A binder for this site on catechol 2,3-dioxygenase, from the Terrabacteria group, has to deal with mixed chemistry in a small space. Methionines, a leucine and a tryptophan offer a greasy surface across strands and loops, while aspartates and arginines close by are costly to bury without polar partners. The binder here is an antibody Fv.

Target sequence: MNITHASFVTLPVADQDRALRFYTEVLGFEVTADLDMPQGRWLQVAPKGAQTVFTLSGPGMGRGSGGVPREGGAEPGTTRGIMLVTTDVDADCERLAQAGVSVQGPDDLPWGRMAGFQDPDGNGLMLLTEAAQ

Starting design: VH: EVQLQESGPSLVKPSQTLSLTCSVTGDSIIFGVWSWIRKFPGNKLEYMGYIDFFGITIYHPSLKSRISITRDTSKNQYYLQLNSVTTEDTATYYCARLGRDYWGQGTSVTVSS VL: DIVLTQSPATLSVTPGDSVSLSCRASQSLGTRLHWYQQKSHESPRLLIKYASELLSGIPSRFSGSGSGTDFTLSINSVETEDFGMYFCQQAYSSLLTFGGGTKLEIK

Structure prediction before any mutation:
């Protein structure tokens, strides 16, 4: 196999501008792409220097020019299982709480110290400070 | 403030299924890892298993043929089912959040004819 | 699975005594071991995480030490409220296990 990395993960959102503000202003991510495409706005964000990026997929991304969702489009806020590695989950939870984000944890687990939260559309995100060896 | 509360029968007959509910308030169970622990007569603790934020379960090997842990995120509850119980399953059952010091008060279950 | 052996099984002391409780693991855990207290008619309470990190609100007379396979919970000058069961729990494997417990009782 010659796979080198994951290119992107999709985060379905109802409002791409609102999501963009959250990911850049609250999470501190950078815009890695923001393009007008025939099928809709192609909007991507990521932590600085990250190889894998997040696509903030809007309702029109299903290429329904009349606003009708196409087959295969995901409902906003349905993504789960995103784990973001951080060097200081406690500091991050503090910043999230100051921004009005409800945070669960941090919890001490066998694989590290972990917290969870949702973006404005309800997509689930987790923060992990990995366990020391 | 996070609170966990066990509920279910206090008496179950041998060969029946023990069904317990943990009701969680103060936090959503969508995140975190939610566990069941039991304390036997004689003060031994057993970590029965847990359900994680993906809905994936880990069970104690001695129980894996009989145990099921499930959740209902809309009700903010998670559940224990233990099939084919015997008198050796008599214990106090606790629900708890793994990695934080959040425990229910415990519910005493006796398996007896 | 990882076996935790606690000793002694029972420890009878007078208030004011200082005590040490042992937990031995069947394999190295690094420092990934937690200590719980359970008093009669109460749920377990976490005292110490990661072998030596005392939780907020736990009296400073409690301390933990050790790494690898040998761990110790120490209580300096036992108070009457300290009597009960003490359990170690390994946090190394996703298949979590408890030790057999040490009962701390009044002499």
């Amino acid at each position: 196999m010659n796979i080198t990395h994951a290119s992107f993960v999709t985060l379905p959102v109802a409002d791409q501008d609102r999501a963009l503000r959250f990911y850049t202003e609250v999470l501190g991510f950078e815009v890695t792409a923001d393009l007008d495409m025939p099928q809709g706005r192609w909007l991507q964000v990521a932590p600085k220097g990250a190889q894998t990026v997040f696509t903030l997929s809007g309702p029109g991304m299903g290429r329904g020019s009349g606003g009708v969702p196409r087959e295969g489009g995901a409902e906003p806020g349905t993504t789960r299982g995103i784990m973001l590695v951080t060097t200081d989950v406690d500091a991050d939870c503090e910043r999230l709480a100051q921004a009005g984000v409800s945070v669960q944890g941090p919890d001490d687990l066998p694989w590290g110290r972990m917290a969870g939260f949702q973006d404005p559309d309800g997509n689930g995100l987790m923060l992990l400070t990995e366990a020391a060896q | 403030e996070v609170q966990l509360q066990e509920s279910g029968p206090s008496l179950v007959k041998p060969s029946q299924t023990l069904s317990l509910t943990c009701s969680v308030t103060g936090d959503s169970i969508i995140f975190g890892v939610w566990s069941w622990i039991r304390k036997f007569p004689g003060n031994k603790l057993e970590y029965m298993g847990y359900i994680d934020f993906f809905g994936i379960t880990i069970y104690h090997p001695s129980l894996k043929s009989r145990i099921s842990i499930t959740r209902d995120t809309s009700k903010n509850q998670y559940y224990l089912q233990l099939n084919s119980v015997t008198t050796e399953d008599t214990a106090t059952y606790y629900c708890a959040r793994l990695g934080r010091d959040y425990w229910g008060q415990g519910t005493s279950v006796t398996v007896s004819s | 699975d990882i076996v935790l052996t606690q000793s002694p099984a029972t420890l009878s002391v007078t208030p004011g005594d200082s005590v040490s409780l042992s937990c031995r693991a069947s394999q190295s855990l690094g420092t990934r071991l937690h200590w719980y207290q359970q008093k009669s008619h109460e749920s377990p309470r976490l005292l110490i995480k990661y072998a030596s990190e005392l939780l907020s609100g736990i009296p400073s007379r409690f301390s933990g030490s050790g790494s690898g396979t040998d761990f110790t919970l120490s209580i300096n000058s036992v108070e009457t409220e300290d009597f009960g069961m003490y359990f170690c729990q390994q946090a190394y494997s996703s298949l979590l296990t408890f030790g057999g417990g040490t009962k701390l009782e009044i002499k």

Every structure and every verdict on binding below comes from computation, not measurement. H: and L: mark the antibody's heavy and light chains, each numbered sequentially, and target residues have no prefix. Each step modifies the best design so far, the incumbent, and is compared with it.

In the starting model, H:Phe31, H:Phe53 and H:Phe54 lie against the target's strands and an adjoining loop. H:Val33 and H:Leu98 meet Leu109, while H:Arg97 and L:Lys49 pair with Asp107 and Asp108, respectively.

## Step 1: L:R32D

If L:R32D is applied, predicted binding stays flat. L:Arg32, in CDR-L1, donates a hydrogen bond to the backbone of Pro110, whereas the shorter, negative aspartate finds no lasting partner. That bond apparently contributes little, perhaps because water can replace it. The starting design remains the incumbent.

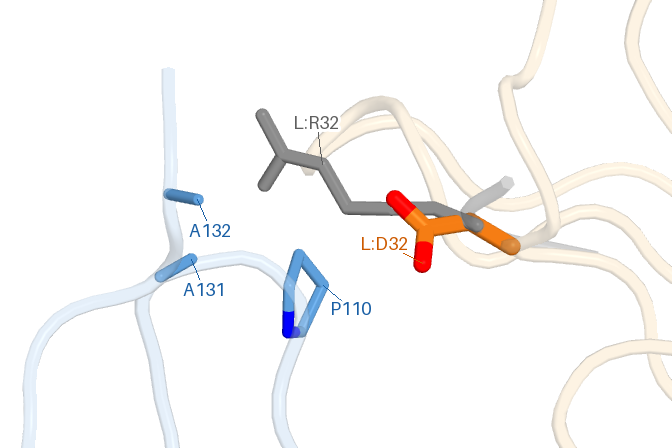
L:R32D near Pro110, Ala131 and Ala132, with the old side chain in gray, the new one in orange and target residues in blue. Throughout, dashed lines are the polar contacts of just the one model drawn; a bond that most other predictions lack is treated as absent in the text.

## Step 2: H:S28N

It seems that H:S28N is unfavorable to predicted binding. H:Ser28, in CDR-H1, makes a backbone hydrogen bond to Gln104, and the asparagine variant cannot be placed reliably on the target. Asparagine has the same backbone groups, so the contact alone does not explain the loss. Serine stays.

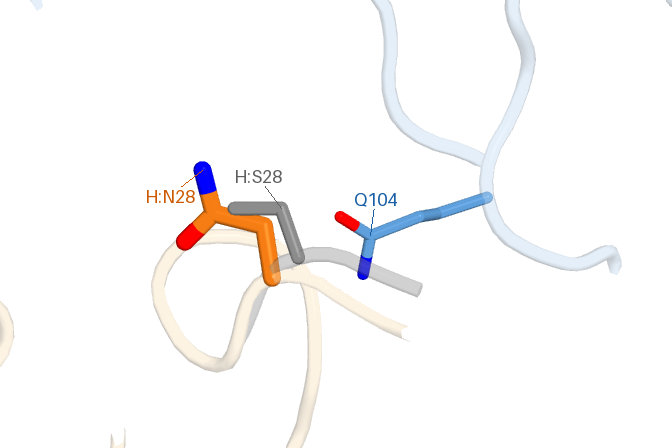
H:S28N beside target Gln104.

## Step 3: H:G99D

For the H:G99D variant, the modelled interface binds worse. H:Gly99, in CDR-H3, is hydrogen-bonded to Asp108, main chain to main chain. With aspartate, the binding geometry becomes uncertain. A side chain may crowd this close approach, and a negative one would likely be repelled by Asp107 and Asp108. The substitution is dropped.

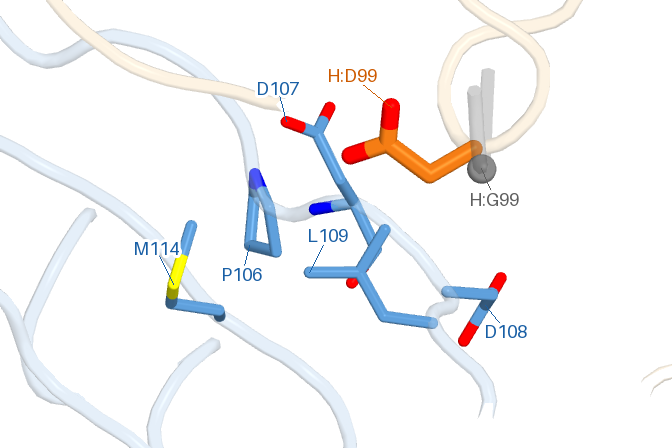
H:G99D, laid onto the earlier design's pose, with Pro106, Asp107, Asp108, Leu109 and Met114.

## Step 4: H:F53Q + H:G99T

As for H:F53Q + H:G99T, the antibody ends up with weaker predicted binding. H:Phe53, in CDR-H2, nestles against Met83, Met114 and Met126, flexible nonpolar side chains that suit an aromatic ring. Glutamine is probably too polar there, and threonine may crowd the glycine site. The variant has no dependable modelled position, and either substitution could be responsible. Neither is kept.

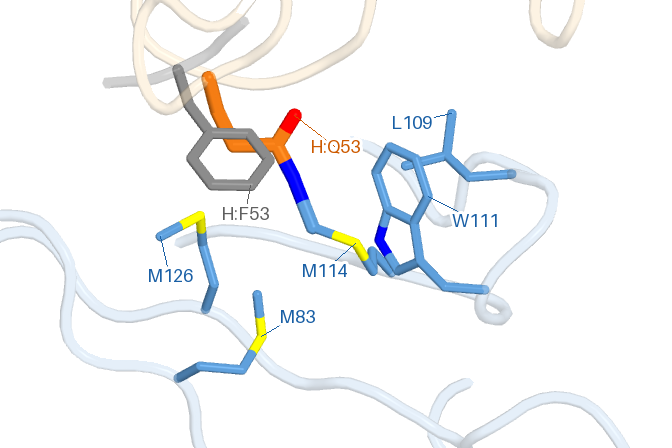
H:F53Q among Met83, Leu109, Trp111, Met114 and Met126.

## Step 5: L:S93M

The L:S93M variant, modelled with the target, is seemingly no different as a binder. L:Ser93, in CDR-L3, only grazes Pro110, and methionine does the same. Extra hydrophobic surface generally helps only when it gets buried, which does not appear to happen here. The incumbent is unchanged.

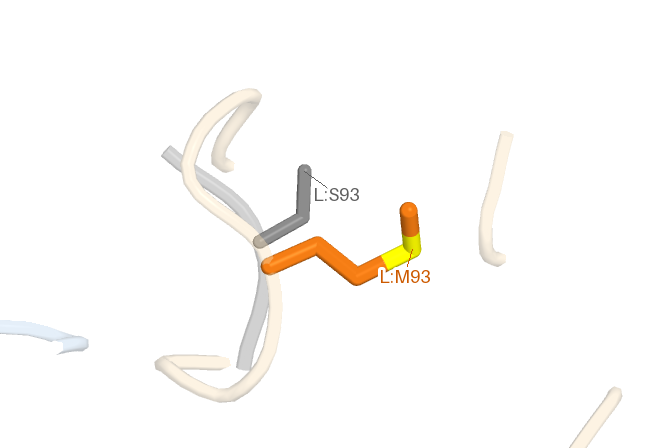
L:S93M, with no target residue near enough to be drawn.

## Step 6: H:R97I

If H:R97I is introduced, binding is expected to go down. H:Arg97, in CDR-H3, forms a salt bridge with Asp107. Isoleucine has neither the charge nor the reach for this, and the variant yields no trustworthy model of the complex. Depriving the aspartate of this partner is a plausible cause. Arginine stays.

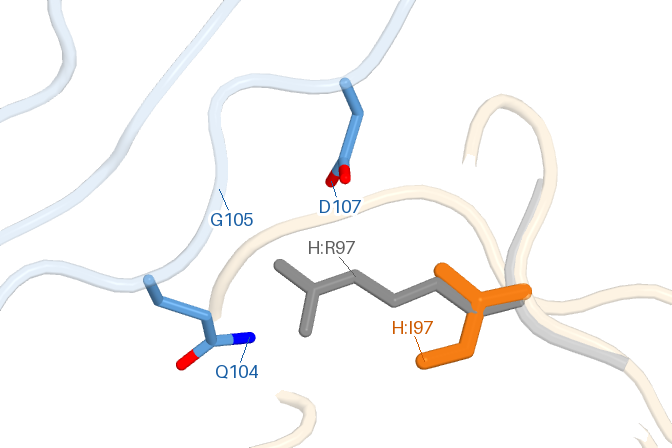
H:R97I near Gln104, Gly105 and Asp107.

## Step 7: H:R97N + L:K49L

Placed in the incumbent, H:R97N + L:K49L seems unfavorable to computed binding. The pair removes the positive charges facing Asp107 and Asp108, and how the variant sits is unclear. L:Lys49, a framework residue, also lies near the like-charged Arg113, but any relief of that repulsion is evidently insufficient. Losing H:Arg97 might account for the whole result, so the lysine's own value is unknown. Both substitutions are discarded.

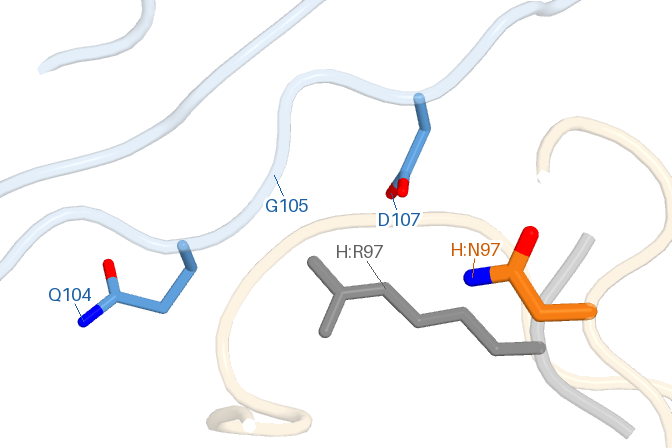
H:R97N with Gln104, Gly105 and Asp107.

## Step 8: H:F31M + L:Y50F

For the H:F31M + L:Y50F variant, the interface is predicted to bind worse. H:Phe31, in CDR-H1, lies over Gly116 and Gly124, bordered by Gln104, Phe117 and Gln118. Strand glycines leave backbone exposed, making a good seat for a flat ring. L:Tyr50, in CDR-L2, touches Asp108 and hydrogen-bonds to it.

The variant gives up the ring at one site and the hydroxyl at the other, and finds no convincing placement. The effects cannot be separated, and the incumbent stands.

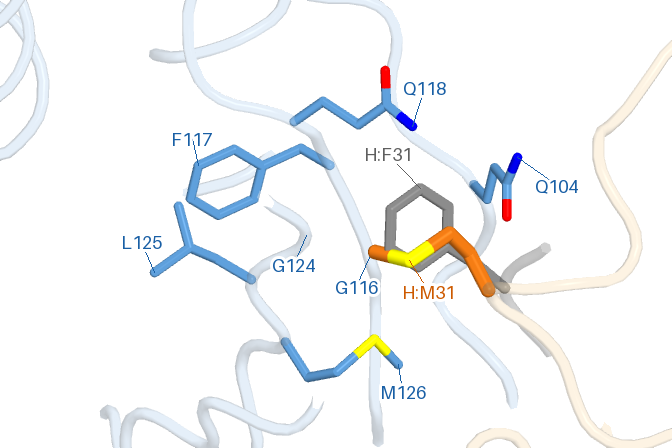
H:F31M against Gln104, Gly116, Phe117, Gln118 and Gly124.

## Step 9: H:F31V

As for H:F31V, predicted binding ends up worse. The complex is again poorly defined, but this time the change is confined to H:Phe31. Short, branched valine probably cannot cover the surface over Gly116 and Gly124 as the ring does. Phenylalanine is retained.

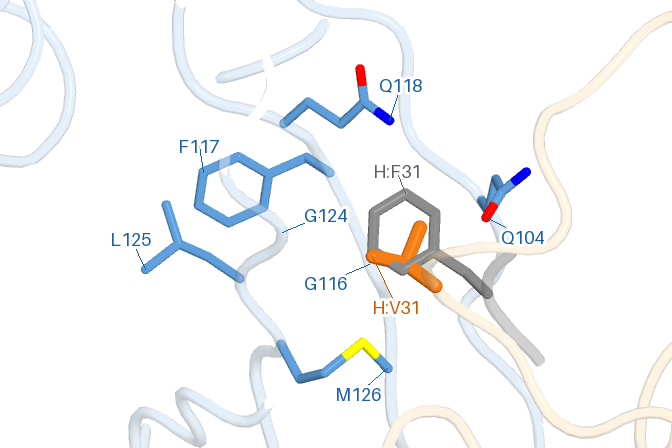
H:F31V facing Gly116 and Gly124, with Gln104, Phe117 and Gln118 nearby.

## Step 10: L:A91M

Modelled in complex with the target, the L:A91M variant is seemingly a stronger binder. L:Ala91, in CDR-L3, scarcely reaches Pro110, whereas methionine rests against it. The longer side chain likely fills a gap beside the nonpolar proline ring. Methionine gains no such contact at light-chain position 93, so placement appears to matter as much as chemistry. This variant becomes the incumbent.

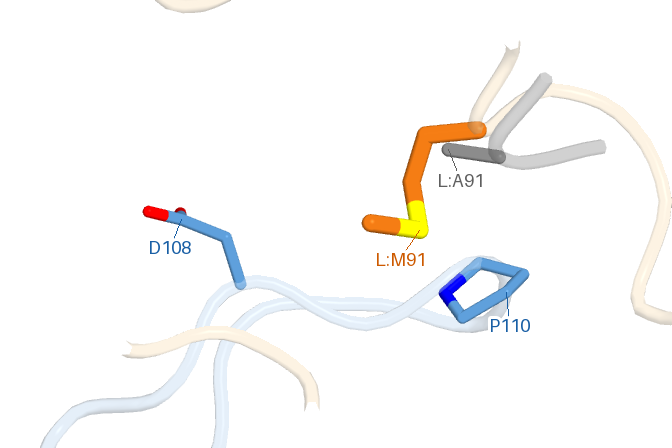
L:A91M beside Asp108 and Pro110.

## Step 11: H:F53Y

If H:F53Y is added, predicted binding goes up. In the incumbent, H:Phe53 contacts Met83, Trp111, Met114 and Met126. Tyrosine preserves all of this and adds a hydrogen bond to Trp111. Gaining a polar contact without sacrificing the ring probably explains the improvement, which comes even though the bond between H:Ser28 and Gln104 disappears. H:F53Y is carried forward with L:A91M.

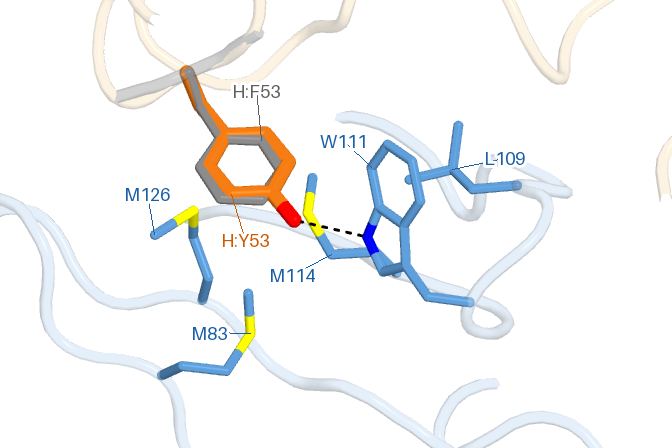
H:F53Y surrounded by Met83, Leu109, Trp111, Met114 and Met126.

## Step 12: H:I30E + H:G32A

It seems that H:I30E + H:G32A, both in CDR-H1, is favorable to modelled binding. H:Ile30 merely leans on Arg80, while glutamate forms a salt bridge with it. H:Gly32 brushes Asp107, and alanine brushes both Asp107 and Met114. Nearby, H:Ser28 recovers its backbone bond to Gln104, and H:Phe31 trades contact with Phe117 for Arg80.

The salt bridge is an appealing explanation, but neither substitution is tested alone, so the credit belongs to the pair. Both join the incumbent.

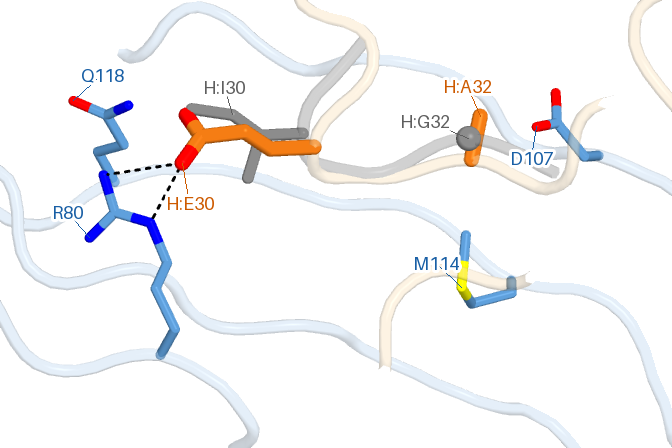
H:I30E + H:G32A with Arg80, Asp107, Met114 and Gln118.

## Step 13: H:F31Y

For the H:F31Y variant, the computed interface binds about as well as before. Like phenylalanine, tyrosine covers Gln104, Gly116 and Gly124. It also reaches Met126 and replaces simple contact with Arg80 and Gln118 by hydrogen bonds. These may only repay the cost of taking the polar groups out of water. The incumbent keeps H:Phe31.

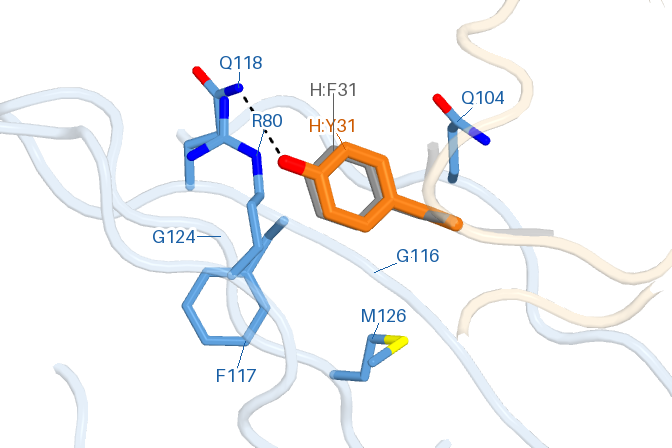
H:F31Y among Arg80, Gln104, Gly116, Gln118, Gly124 and Met126.

## Step 14: H:F31I + H:V33L

As for H:F31I + H:V33L, the antibody is predicted to bind far worse. H:Ile31 touches Gln104, Gly116 and Phe117 but lacks the ring's contacts with Arg80, Gln118 and Gly124. Further along CDR-H1, H:Leu33 keeps valine's contact with Trp111 but loses Leu109. In CDR-H2, H:Tyr50 and H:Tyr53 both lose touch with Trp111, and the hydrogen bond from H:Tyr53 goes too.

The large drop may reflect both the missing ring and the disruption around the tryptophan, though the share of each substitution is unknown. Neither is adopted.

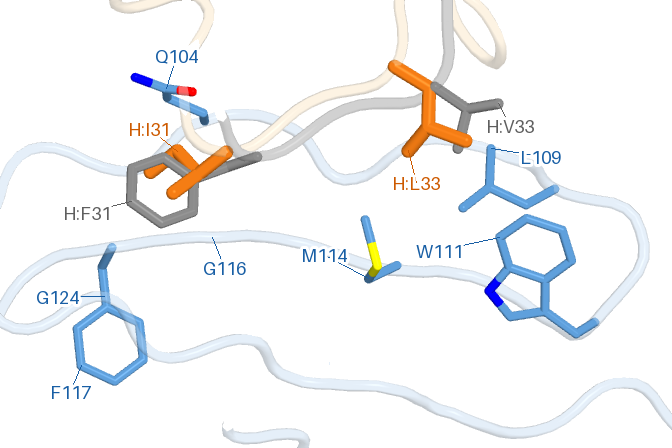
H:F31I + H:V33L with Gln104, Leu109, Trp111, Gly116, Phe117 and Gly124.

## Step 15: H:R100P

The modelled H:R100P variant seems neither stronger nor weaker as a binder. H:Arg100, in CDR-H3, lies against Gly105 and Asp107, hydrogen-bonds to the backbone of Gly105 and Pro106, and forms a salt bridge with Asp107. Proline simply rests against Asp107, and the backbone bond between H:Gly99 and Asp108 is also lost.

The contacts do not explain why this costs so little, though proline might compensate by stiffening the loop. The incumbent keeps its arginine.

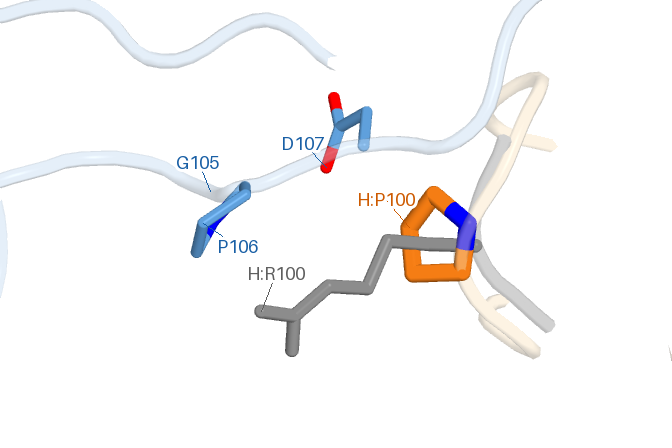
H:R100P next to Gly105, Pro106 and Asp107.

## The resulting design

The best design carries L:A91M + H:F53Y + H:I30E + H:G32A. Its interface is modelled with confidence, and it is predicted to bind far better than the starting antibody.

Final design: VH: EVQLQESGPSLVKPSQTLSLTCSVTGDSIEFAVWSWIRKFPGNKLEYMGYIDYFGITIYHPSLKSRISITRDTSKNQYYLQLNSVTTEDTATYYCARLGRDYWGQGTSVTVSS VL: DIVLTQSPATLSVTPGDSVSLSCRASQSLGTRLHWYQQKSHESPRLLIKYASELLSGIPSRFSGSGSGTDFTLSINSVETEDFGMYFCQQMYSSLLTFGGGTKLEIK

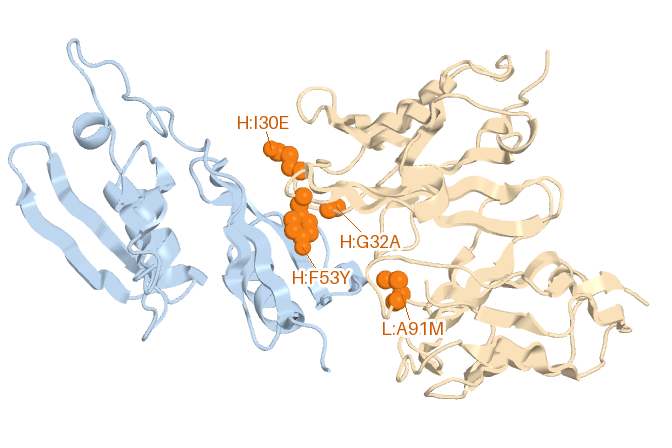
The whole final complex, with the target in pale blue, the binder in pale orange and the side chains that differ from the start as orange spheres.

## What this target wants

The predictions favor aromatic rings against the target's strands. At heavy-chain position 31, phenylalanine or tyrosine suits the surface over Gly116 and Gly124. At heavy-chain position 53, tyrosine is preferred, contacting the methionines while bonding to Trp111. Beside them, the long nonpolar side chain of L:Met91 reaches Leu109 and Pro110 in the final model.

They also favor complementary charges, with H:Arg97 facing Asp107 and H:Glu30, accompanied by H:Ala32, facing Arg80. Not every polar contact appears essential, since L:Arg32 and H:Arg100 each tolerate the replacement tried.

The predictions argue against losing the ring of H:Phe31, neutralizing H:Arg97, putting asparagine in place of H:Ser28, or giving H:Gly99 an acidic side chain, and possibly any bulky one. The arrangement of H:Val33, H:Tyr50 and H:Tyr53 around Trp111 also looks worth preserving, since its disruption accompanies the largest predicted loss.